The target is an EthD domain-containing protein from Actinomycetes.

Target sequence: MAKGILLVESHPSSPERDAEFNEWYETVHMPEVLALDGFVSARRFRPVRPGEPYVAVYDIEADDVTAAAKGVFAAAKSGGFNMSDSMQFDPPPAMRILELTAEQSAP

Starting antibody Fv, numbered sequentially along each chain: VH: QVQLVQSGAEVKKPGASVKVSCKASGYKSNFVVLHWVRQAPGQGLEWMGETFVIFGMLTYNEKFKGKATMTRDTSTSTAYMELSSLRSEDTAVYYCTITFKGKVREEYWGQGTLVTVSS VL: DIVMTQTPLSLSVTPGQPASISCRSSQSLEDLFGLNTFEWYLQKPGQSPKLLIYKISNRYSGVPDRFSGSGSGTDFTLKISRVEAEDVGVYYCFQSNLYSATFGQGTKLEIK

Predicted structure:
Amino acid sequence: MAKGILLVESHPSSPERDAEFNEWYETVHMPEVLALDGFVSARRFRPVRPGEPYVAVYDIEADDVTAAAKGVFAAAKSGGFNMSDSMQFDPPPAMRILELTAEQSAP
Amino acid sequence: QVQLVQSGAEVKKPGASVKVSCKASGYKSNFVVLHWVRQAPGQGLEWMGETFVIFGMLTYNEKFKGKATMTRDTSTSTAYMELSSLRSEDTAVYYCTITFKGKVREEYWGQGTLVTVSS
Amino acid sequence: DIVMTQTPLSLSVTPGQPASISCRSSQSLEDLFGLNTFEWYLQKPGQSPKLLIYKISNRYSGVPDRFSGSGSGTDFTLKISRVEAEDVGVYYCFQSNLYSATFGQGTKLEIK
């Protein structure tokens, strides 16, 4: 069992739709992603500087972290997500798949 | 309104290449899957491959790896499928199709492009 | 690769009577990413294929309610409650996943 994350950077489709985007993301989209095999938890972050993206960090625990993360693409492709046009698609969300190599806690 | 217009019919000799185009109009989002499908005379539909456009993800039918090349020009909303080393069994109608994967399923097909391979 | 097998390959139906077409996949479609990616298409004579049913049982826009889809796992069925003359053509089942997609071989529906 390996650990990793899927990191997603996204923007609202316009400033006027910011509230709609965040409501949809947090009440609809995140739960749907967390229902996929290997996804165990998520955190979402608001940018502190104007113009920067919101960031979602999905924690993954799976024998193959990359395969589990690619489940998001499969679900999106098959129409398995209730997508919202309040999220900007052009340019698309930036996504990175990362494997855990070290973990420490402050004393 | 989305329309897919494909390039015209082509006649090719064995060993040549062909590049079929598929131009989308009324296209508002890259959250789509674009498929290439062929149909030989009197035969069924054969899936060749697809592009999940938003992520640039290409997936080929194993049969066509190394033989088919799918590309896209975003500035003109035109997809291309190039088939190399043509043989008589590549004679077929080639379709492009776009599927929108939003809340409402939408699907559009091109008119088809006949490619005839003969000596 | 997933093989999609349709039965029957040809069907002749009296107008107003029901019709049923089966499609069997070589692997469970539910085991591939836990998603139902199964669809039905109709190609009328001289036309491009058109979507009838997506996600097993959802009728596409404009498809009459006499068409219904059902199934799970490896076994899927398209039913037409009362066949009309406009239903003539070749019906294809279709599956797709992250790695591949496959059409069934087609079922030709004729009147009489």
């Amino acid at each position: 069992m390996a650990k990793g994350i899927l990191l997603v950077e996204s923007h609202p489709s316009s400033p006027e739709r910011d509230a709609e985007f965040n409501e949809w993301y947090e009440t609809v989209h995140m739960p749907e992603v967390l229902a996929l095999d290997g996804f165990v938890s998520a955190r979402r972050f608001r940018p502190v500087r104007p113009g920067e993206p919101y960031v979602a960090v999905y924690d993954i625990e799976a024998d193959d972290v990359t395969a589990a993360a690619k489940g998001v693409f499969a679900a999106a492709k098959s129409g398995g997500f209730n997508m919202s046009d309040s999220m900007q698609f052009d340019p698309p969300p930036a996504m990175r798949i990362l494997e855990l190599t070290a973990e420490q806690s402050a004393p | 309104q989305v329309q897919l217009v494909q390039s015209g019919a082509e006649v090719k000799k064995p060993g040549a290449s062909v590049k079929v185009s598929c131009k989308a109009s009324g296209y508002k989002s890259n959250f789509v899957v674009l498929h290439w499908v062929r149909q030989a005379p009197g035969q069924g539909l054969e899936w060749m491959g697809e592009t999940f456009v938003i992520f640039g993800m290409l997936t080929y039918n194993e049969k066509f790896k190394g033989k088919a090349t799918m590309t896209r020009d975003t500035s003109t909303s035109t997809a291309y499928m190039e088939l190399s080393s043509l043989r008589s069994e590549d004679t077929a109608v080639y379709y492009c199709t776009i599927t929108f994967k939003g809340k409402v399923r939408e699907e559009y097909w091109g008119q088809g492009t006949l490619v005839t391979v003969s000596s | 690769d997933i093989v999609m097998t349709q039965t029957p390959l040809s069907l002749s139906v009296t107008p107003g009577q029901p019709a049923s077409i089966s499609c069997r996949s070589s692997q469970s479609l539910e085991d591939l990413f836990g998603l139902n990616t199964f669809e039905w298409y109709l190609q009328k004579p001289g036309q491009s294929p058109k979507l009838l049913i997506y996600k097993i049982s959802n009728r596409y826009s404009g498809v009459p309610d006499r068409f219904s889809g059902s199934g799970s796992g490896t076994d899927f069925t398209l039913k037409i409650s009362r066949v009309e003359a406009e239903d003539v053509g070749v019906y294809y089942c279709f599956q797709s996943n992250l790695y591949s997609a496959t059409f069934g071989q087609g079922t030709k529906l004729e009147i009489k």

Every structure and binding effect described here is predicted by computation, and none has been measured.

The first variant, VL p.Lys55Leu/p.Leu98Ile, scores below the starting design. VL Lys55 in CDR-L2 hydrogen-bonds to the backbone of target Gly79, while VL Leu98 in CDR-L3 lies against target Lys70 and Ala74. Leucine's side chain cannot donate that bond, but the variant cannot be placed reliably on the target, so the cause remains uncertain.

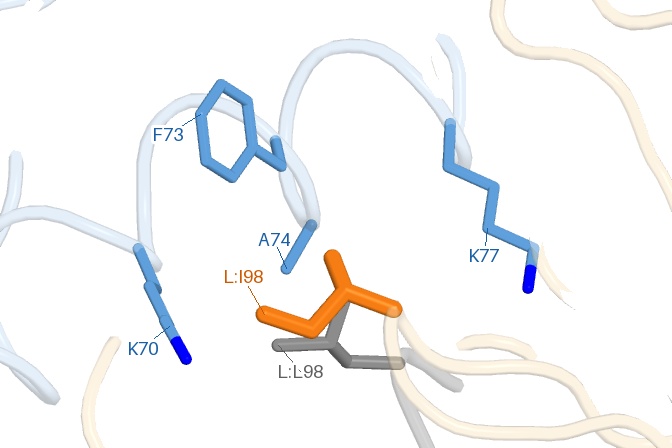
VL p.Leu98Ile near target Lys70, Phe73, Ala74 and Lys77, with the old side chain gray, the new one orange and target residues blue. In every panel, a dashed line is a polar contact in that particular model; only those that persist from model to model count as bonds in the text.

With VH p.Lys101Ala/VL p.Phe33Tyr, the modelled interface improves. In CDR-H3, alanine gives up the lysine's packing and backbone hydrogen bond with target Lys77. In CDR-L1, VL Phe33 touches target Ala74, whereas the tyrosine reaches Asp37, Ala62, Ala67 and Ala68. Broader ring contact may help, as may removing a positive charge beside target Lys77. Both changes enter the running best.

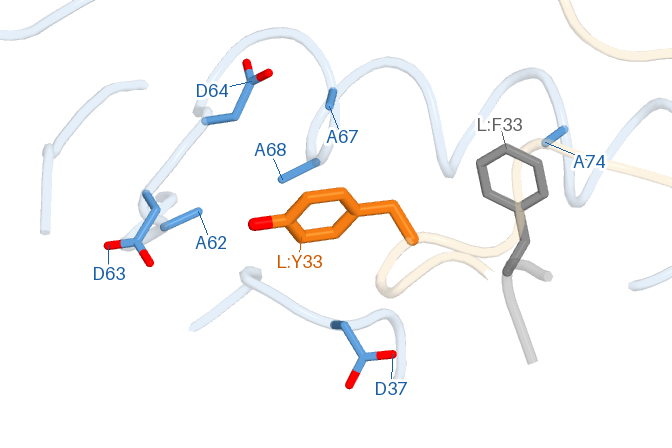
VL p.Phe33Tyr with target Asp37, Ala62, Ala67, Ala68 and Ala74.

VH p.Asn30Pro is expected to reduce affinity and is dropped. Asparagine and proline at this CDR-H1 position both rest on target Phe89, so the contacts do not explain the result.

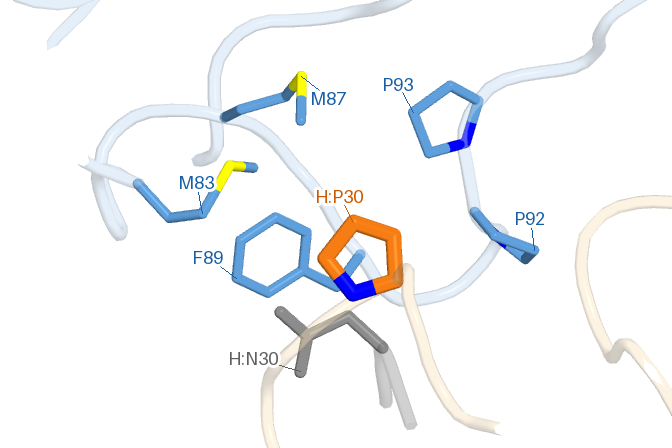
VH p.Asn30Pro near target Met83 and Phe89, with the old binder overlaid on the new pose.

VL p.Tyr33Trp/p.Gly34Ser scores far below the running best. VL Tyr33 fits against target Asp37, Ala62, Ala67 and Ala68, and VL Gly34 only grazes target Ala74. The variant has no dependable pose. Tryptophan may be too bulky, or CDR-L1 may need glycine's backbone freedom.

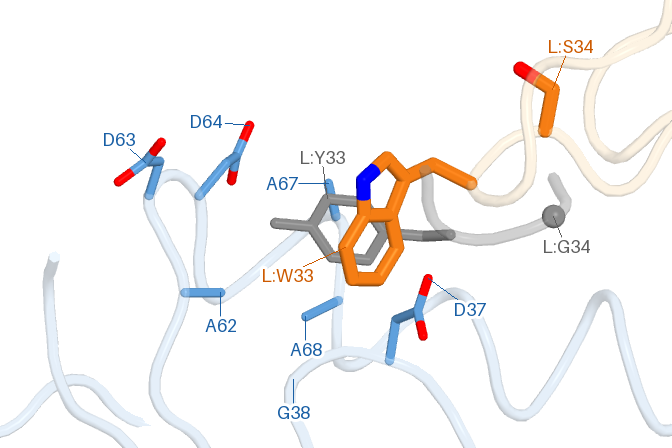
VL p.Tyr33Trp/p.Gly34Ser near target Asp37, Ala62, Ala67 and Ala68.

The modelled interaction gets weaker with VH p.Phe52Glu/VL p.Lys55Trp. VH Phe52 in CDR-H2 covers target Phe73, Ala76 and Lys77, and VL Lys55 now bonds to the backbone of target Ser78. The variant's placement is uncertain, but putting a carboxylate on a largely nonpolar patch and replacing a flexible amine with a bulky ring could both be costly.

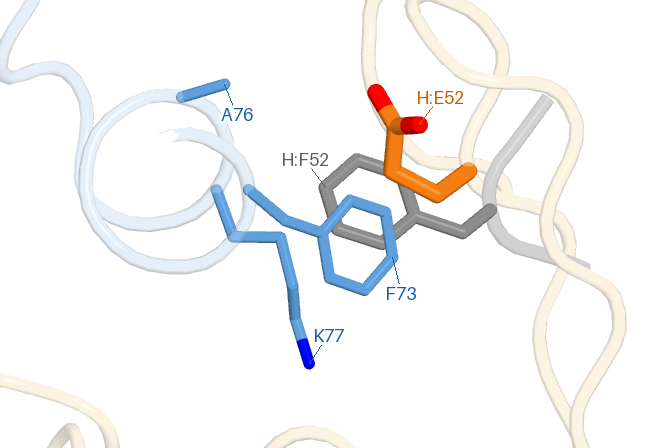
VH p.Phe52Glu beside target Phe73, Ala76 and Lys77.

VH p.Leu34Tyr/p.Gly102Lys scores above the running best and replaces it. Neither residue at VH 34 in CDR-H1 makes lasting target contact. In CDR-H3, VH Gly102 brushes target Gly79, and the lysine only skims target Lys77, Ser78 and Gly79. Elsewhere, VH Phe31 gains contact with target Phe89 and VL Lys55 loses its packing on target Ser78. The benefit may be indirect, through loop shape.

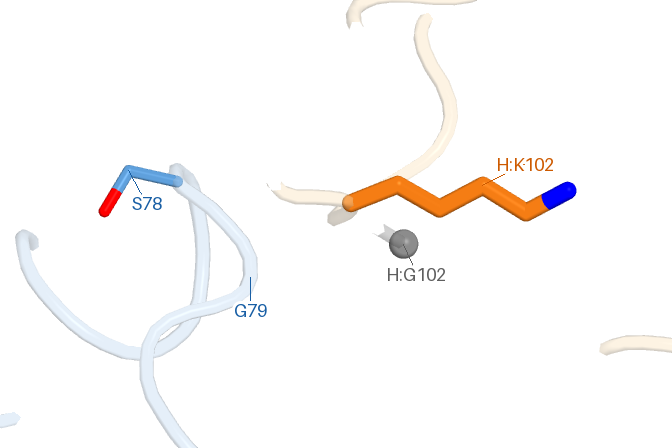
VH p.Gly102Lys near target Ser78 and Gly79, with the old binder overlaid on the new pose.

VH p.Phe31Asn/VL p.Leu35Tyr is expected to enhance affinity, and both changes are kept. VH Phe31 lies on target Met83 and Phe89; asparagine scarcely reaches Met83, although VH Ile54 now contacts it. In CDR-L1, VL Tyr35 retains leucine's contacts with target Ala67 and Lys70 and adds a hydrogen bond to the Ala67 backbone. That bond is a plausible source of the gain, though neither change is tested alone.

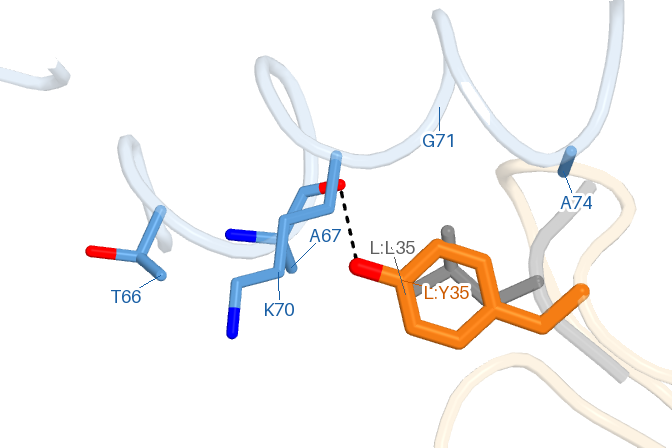
VL p.Leu35Tyr against target Ala67, Lys70 and Gly71.

Under VH p.Glu50Met, the modelled interface deteriorates. The CDR-H2 glutamate forms a salt bridge with target Lys77, and methionine can only pack against that lysine. VL Ser96 picks up a hydrogen bond to it, but several other contacts disappear. A neutral partner appears to be a poor substitute for the opposite charge, and the glutamate stays.

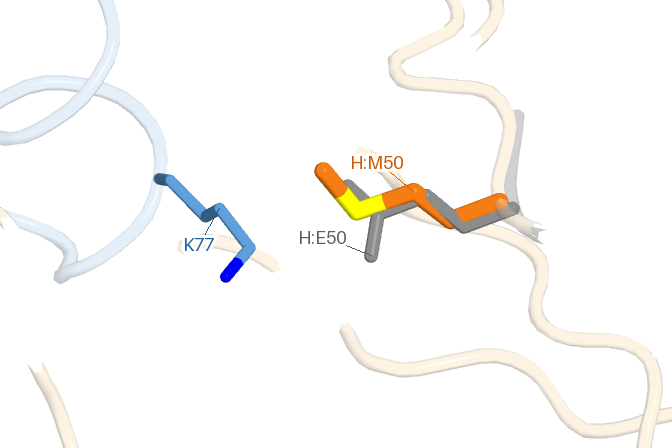
VH p.Glu50Met beside target Lys77.

VH p.Phe55Tyr makes the modelled interaction stronger and joins the running best. The CDR-H2 ring keeps its contacts with target Phe73, Ala76 and Met95 and now also reaches Pro93. No new hydrogen bond appears, so the hydroxyl probably helps by extending the contact surface.

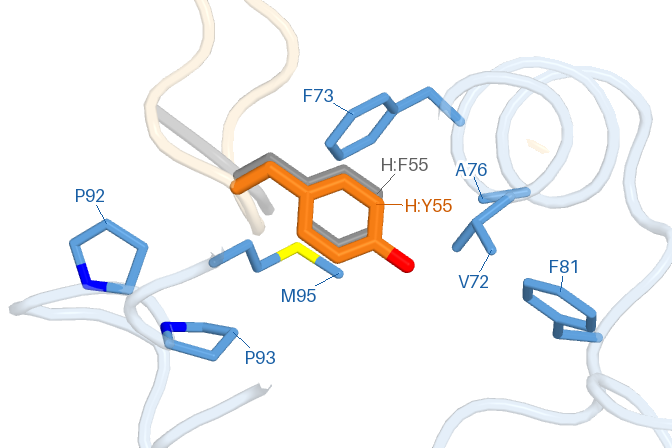
VH p.Phe55Tyr among target Phe73, Ala76, Pro93 and Met95.

VH p.Lys103Tyr scores below the running best. The CDR-H3 lysine lies along target Gly79, which the tyrosine hardly touches. A long, flexible side chain may follow this target loop better than a rigid ring.

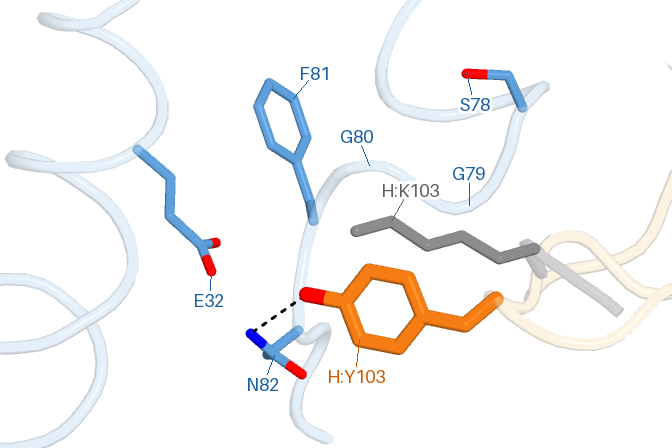
VH p.Lys103Tyr near target Ser78, Gly79 and Gly80.

For VH p.Asn30Ile/p.Ala101Ser/p.Lys103Ser, the modelled interface deteriorates sharply. VH Ile30 adds target Asp85 to the existing Phe89 contact. However, VH Ala101, by now resting on target Lys77, becomes a serine that only brushes it, and VH Ser103 loses the lysine's contact with target Gly79. Looser CDR-H3 packing may outweigh the added contact, and all three changes are discarded.

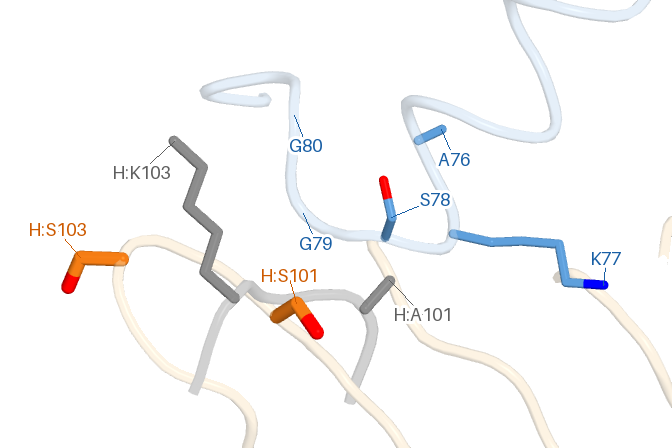
VH p.Ala101Ser/p.Lys103Ser near target Lys77, Ser78 and Gly79.

The CDR-H1 variant VH p.Ser29Tyr/p.Asn30Pro/p.Val33Leu is expected to enhance affinity and becomes the running best. VH Ser29 has no stable contact, whereas tyrosine hydrogen-bonds to the backbone of target Phe81 and Met83. VH Pro30 spans target Met83, Asp85 and Phe89, and VH Leu33 keeps valine's contact with target Lys77. VH Asn31 and VL Asn97 gain hydrogen bonds to target Ala76 and Lys77, respectively, while VH Lys103 leaves target Gly79. Proline scored lower on its own earlier, so it may depend on its new neighbors or simply be offset by them.

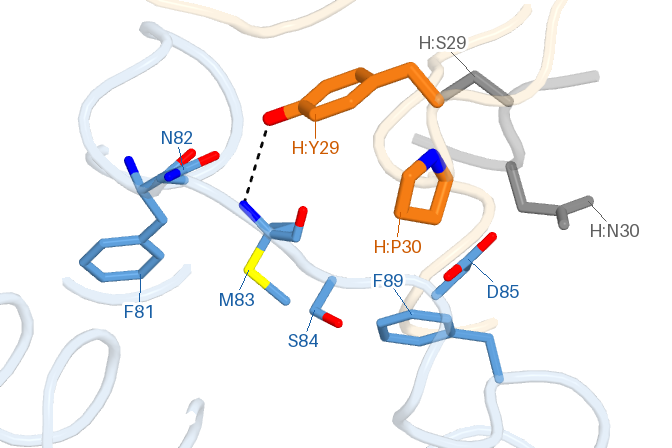
VH p.Ser29Tyr/p.Asn30Pro with target Phe81, Met83, Asp85 and Phe89.

The modelled interaction gets weaker with VH p.Gly56Arg. The CDR-H2 glycine just reaches target Pro92, while arginine forms a salt bridge with target Asp90 and lies against Pro91 and Pro92. Next door, though, VH Tyr55 loses target Ala76 and Pro93. An exposed salt bridge may not repay that disturbed packing, and glycine is retained.

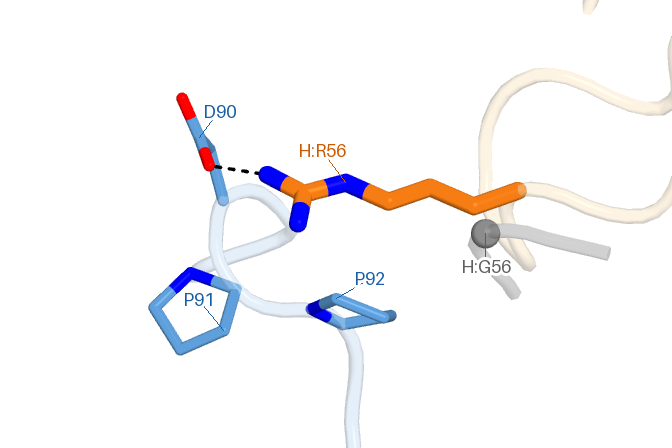
VH p.Gly56Arg beside target Asp90, Pro91 and Pro92.

VH p.Lys102His/VL p.Tyr33Met is expected to reduce affinity greatly. Both residues at VH 102 make only marginal contact near target Gly79. VL Tyr33 covers target Asp37, Ala67 and Ala68, but methionine keeps only Ala67. VH Asn31 also loses its bond to target Ala76, though VL Tyr99 gains one to target Lys70. Loss of the VL 33 ring is a likely contributor, but the histidine could share responsibility.

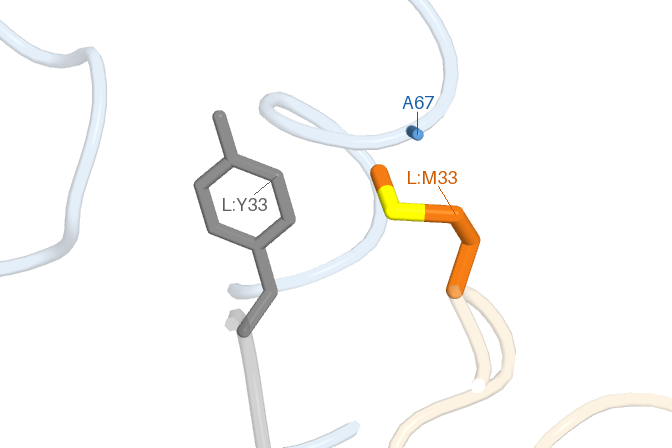
VL p.Tyr33Met near target Ala67, with the old binder overlaid on the new pose.

VH p.Leu33Ile/p.Tyr55Phe/VL p.Leu32Phe scores level with the running best, which stays in place. VH Ile33 contacts target Lys77 as leucine does, and VH Phe55 gives up target Pro93. VL Phe32 settles on target Asp37, which leucine only grazes, while VL Tyr33 shifts from that aspartate to target Asp64. Gains and losses may cancel.

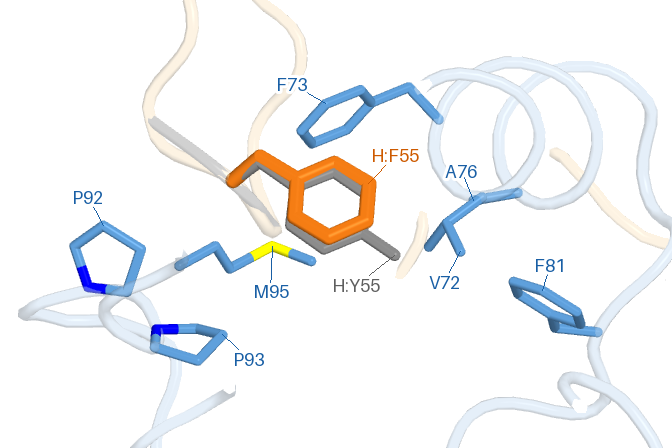
VH p.Tyr55Phe among target Phe73, Ala76, Pro93 and Met95.

The overall best design carries VH p.Ser29Tyr/p.Asn30Pro/p.Phe31Asn/p.Val33Leu/p.Leu34Tyr/p.Phe55Tyr/p.Lys101Ala/p.Gly102Lys and VL p.Phe33Tyr/p.Leu35Tyr. It scores far above the start, and its interface is modelled with confidence.

Final sequence: VH: QVQLVQSGAEVKKPGASVKVSCKASGYKYPNVLYHWVRQAPGQGLEWMGETFVIYGMLTYNEKFKGKATMTRDTSTSTAYMELSSLRSEDTAVYYCTITFAKKVREEYWGQGTLVTVSS VL: DIVMTQTPLSLSVTPGQPASISCRSSQSLEDLYGYNTFEWYLQKPGQSPKLLIYKISNRYSGVPDRFSGSGSGTDFTLKISRVEAEDVGVYYCFQSNLYSATFGQGTKLEIK

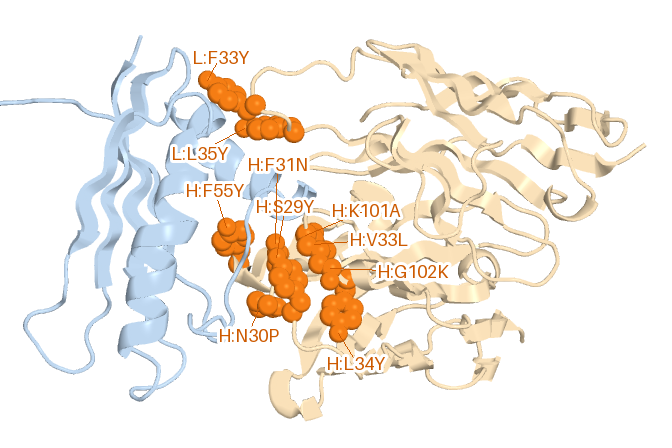
The whole final complex, with the target pale blue, the binder pale orange and side chains that differ from the start shown as orange spheres.

The predictions favor a binder that surrounds target Lys77, with glutamate at VH 50 for its charge and nonpolar side chains at VH 33 and VH 101 for its aliphatic stem. The neighboring target patch of Phe73, Ala76, Pro93 and Met95 suits aromatic rings, with phenylalanine at VH 52 and tyrosine at VH 55. These preferences are clearest at VH 50 and VH 55, where single changes test them.

Evidence from combined changes favors tyrosine at VL 33 against target Asp37, Ala67 and Ala68, and tyrosines at VL 35 and VH 29 that bond to the target backbone. VH Pro30 and Ile54 cover target Met83 and Phe89, while VL Lys55 bonds to the backbone of target Ser78 and VL Leu98 lies on target Lys70, Phe73 and Ala74.

The predictions disfavor neutralizing VH Glu50, placing tyrosine at VH 103, introducing VH Pro30 alone, and gaining a peripheral salt bridge at VH 56 at the expense of nearby ring packing. Replacing VH Phe52, VL Tyr33 or VL Lys55 also looks risky, although each is lost only alongside another change.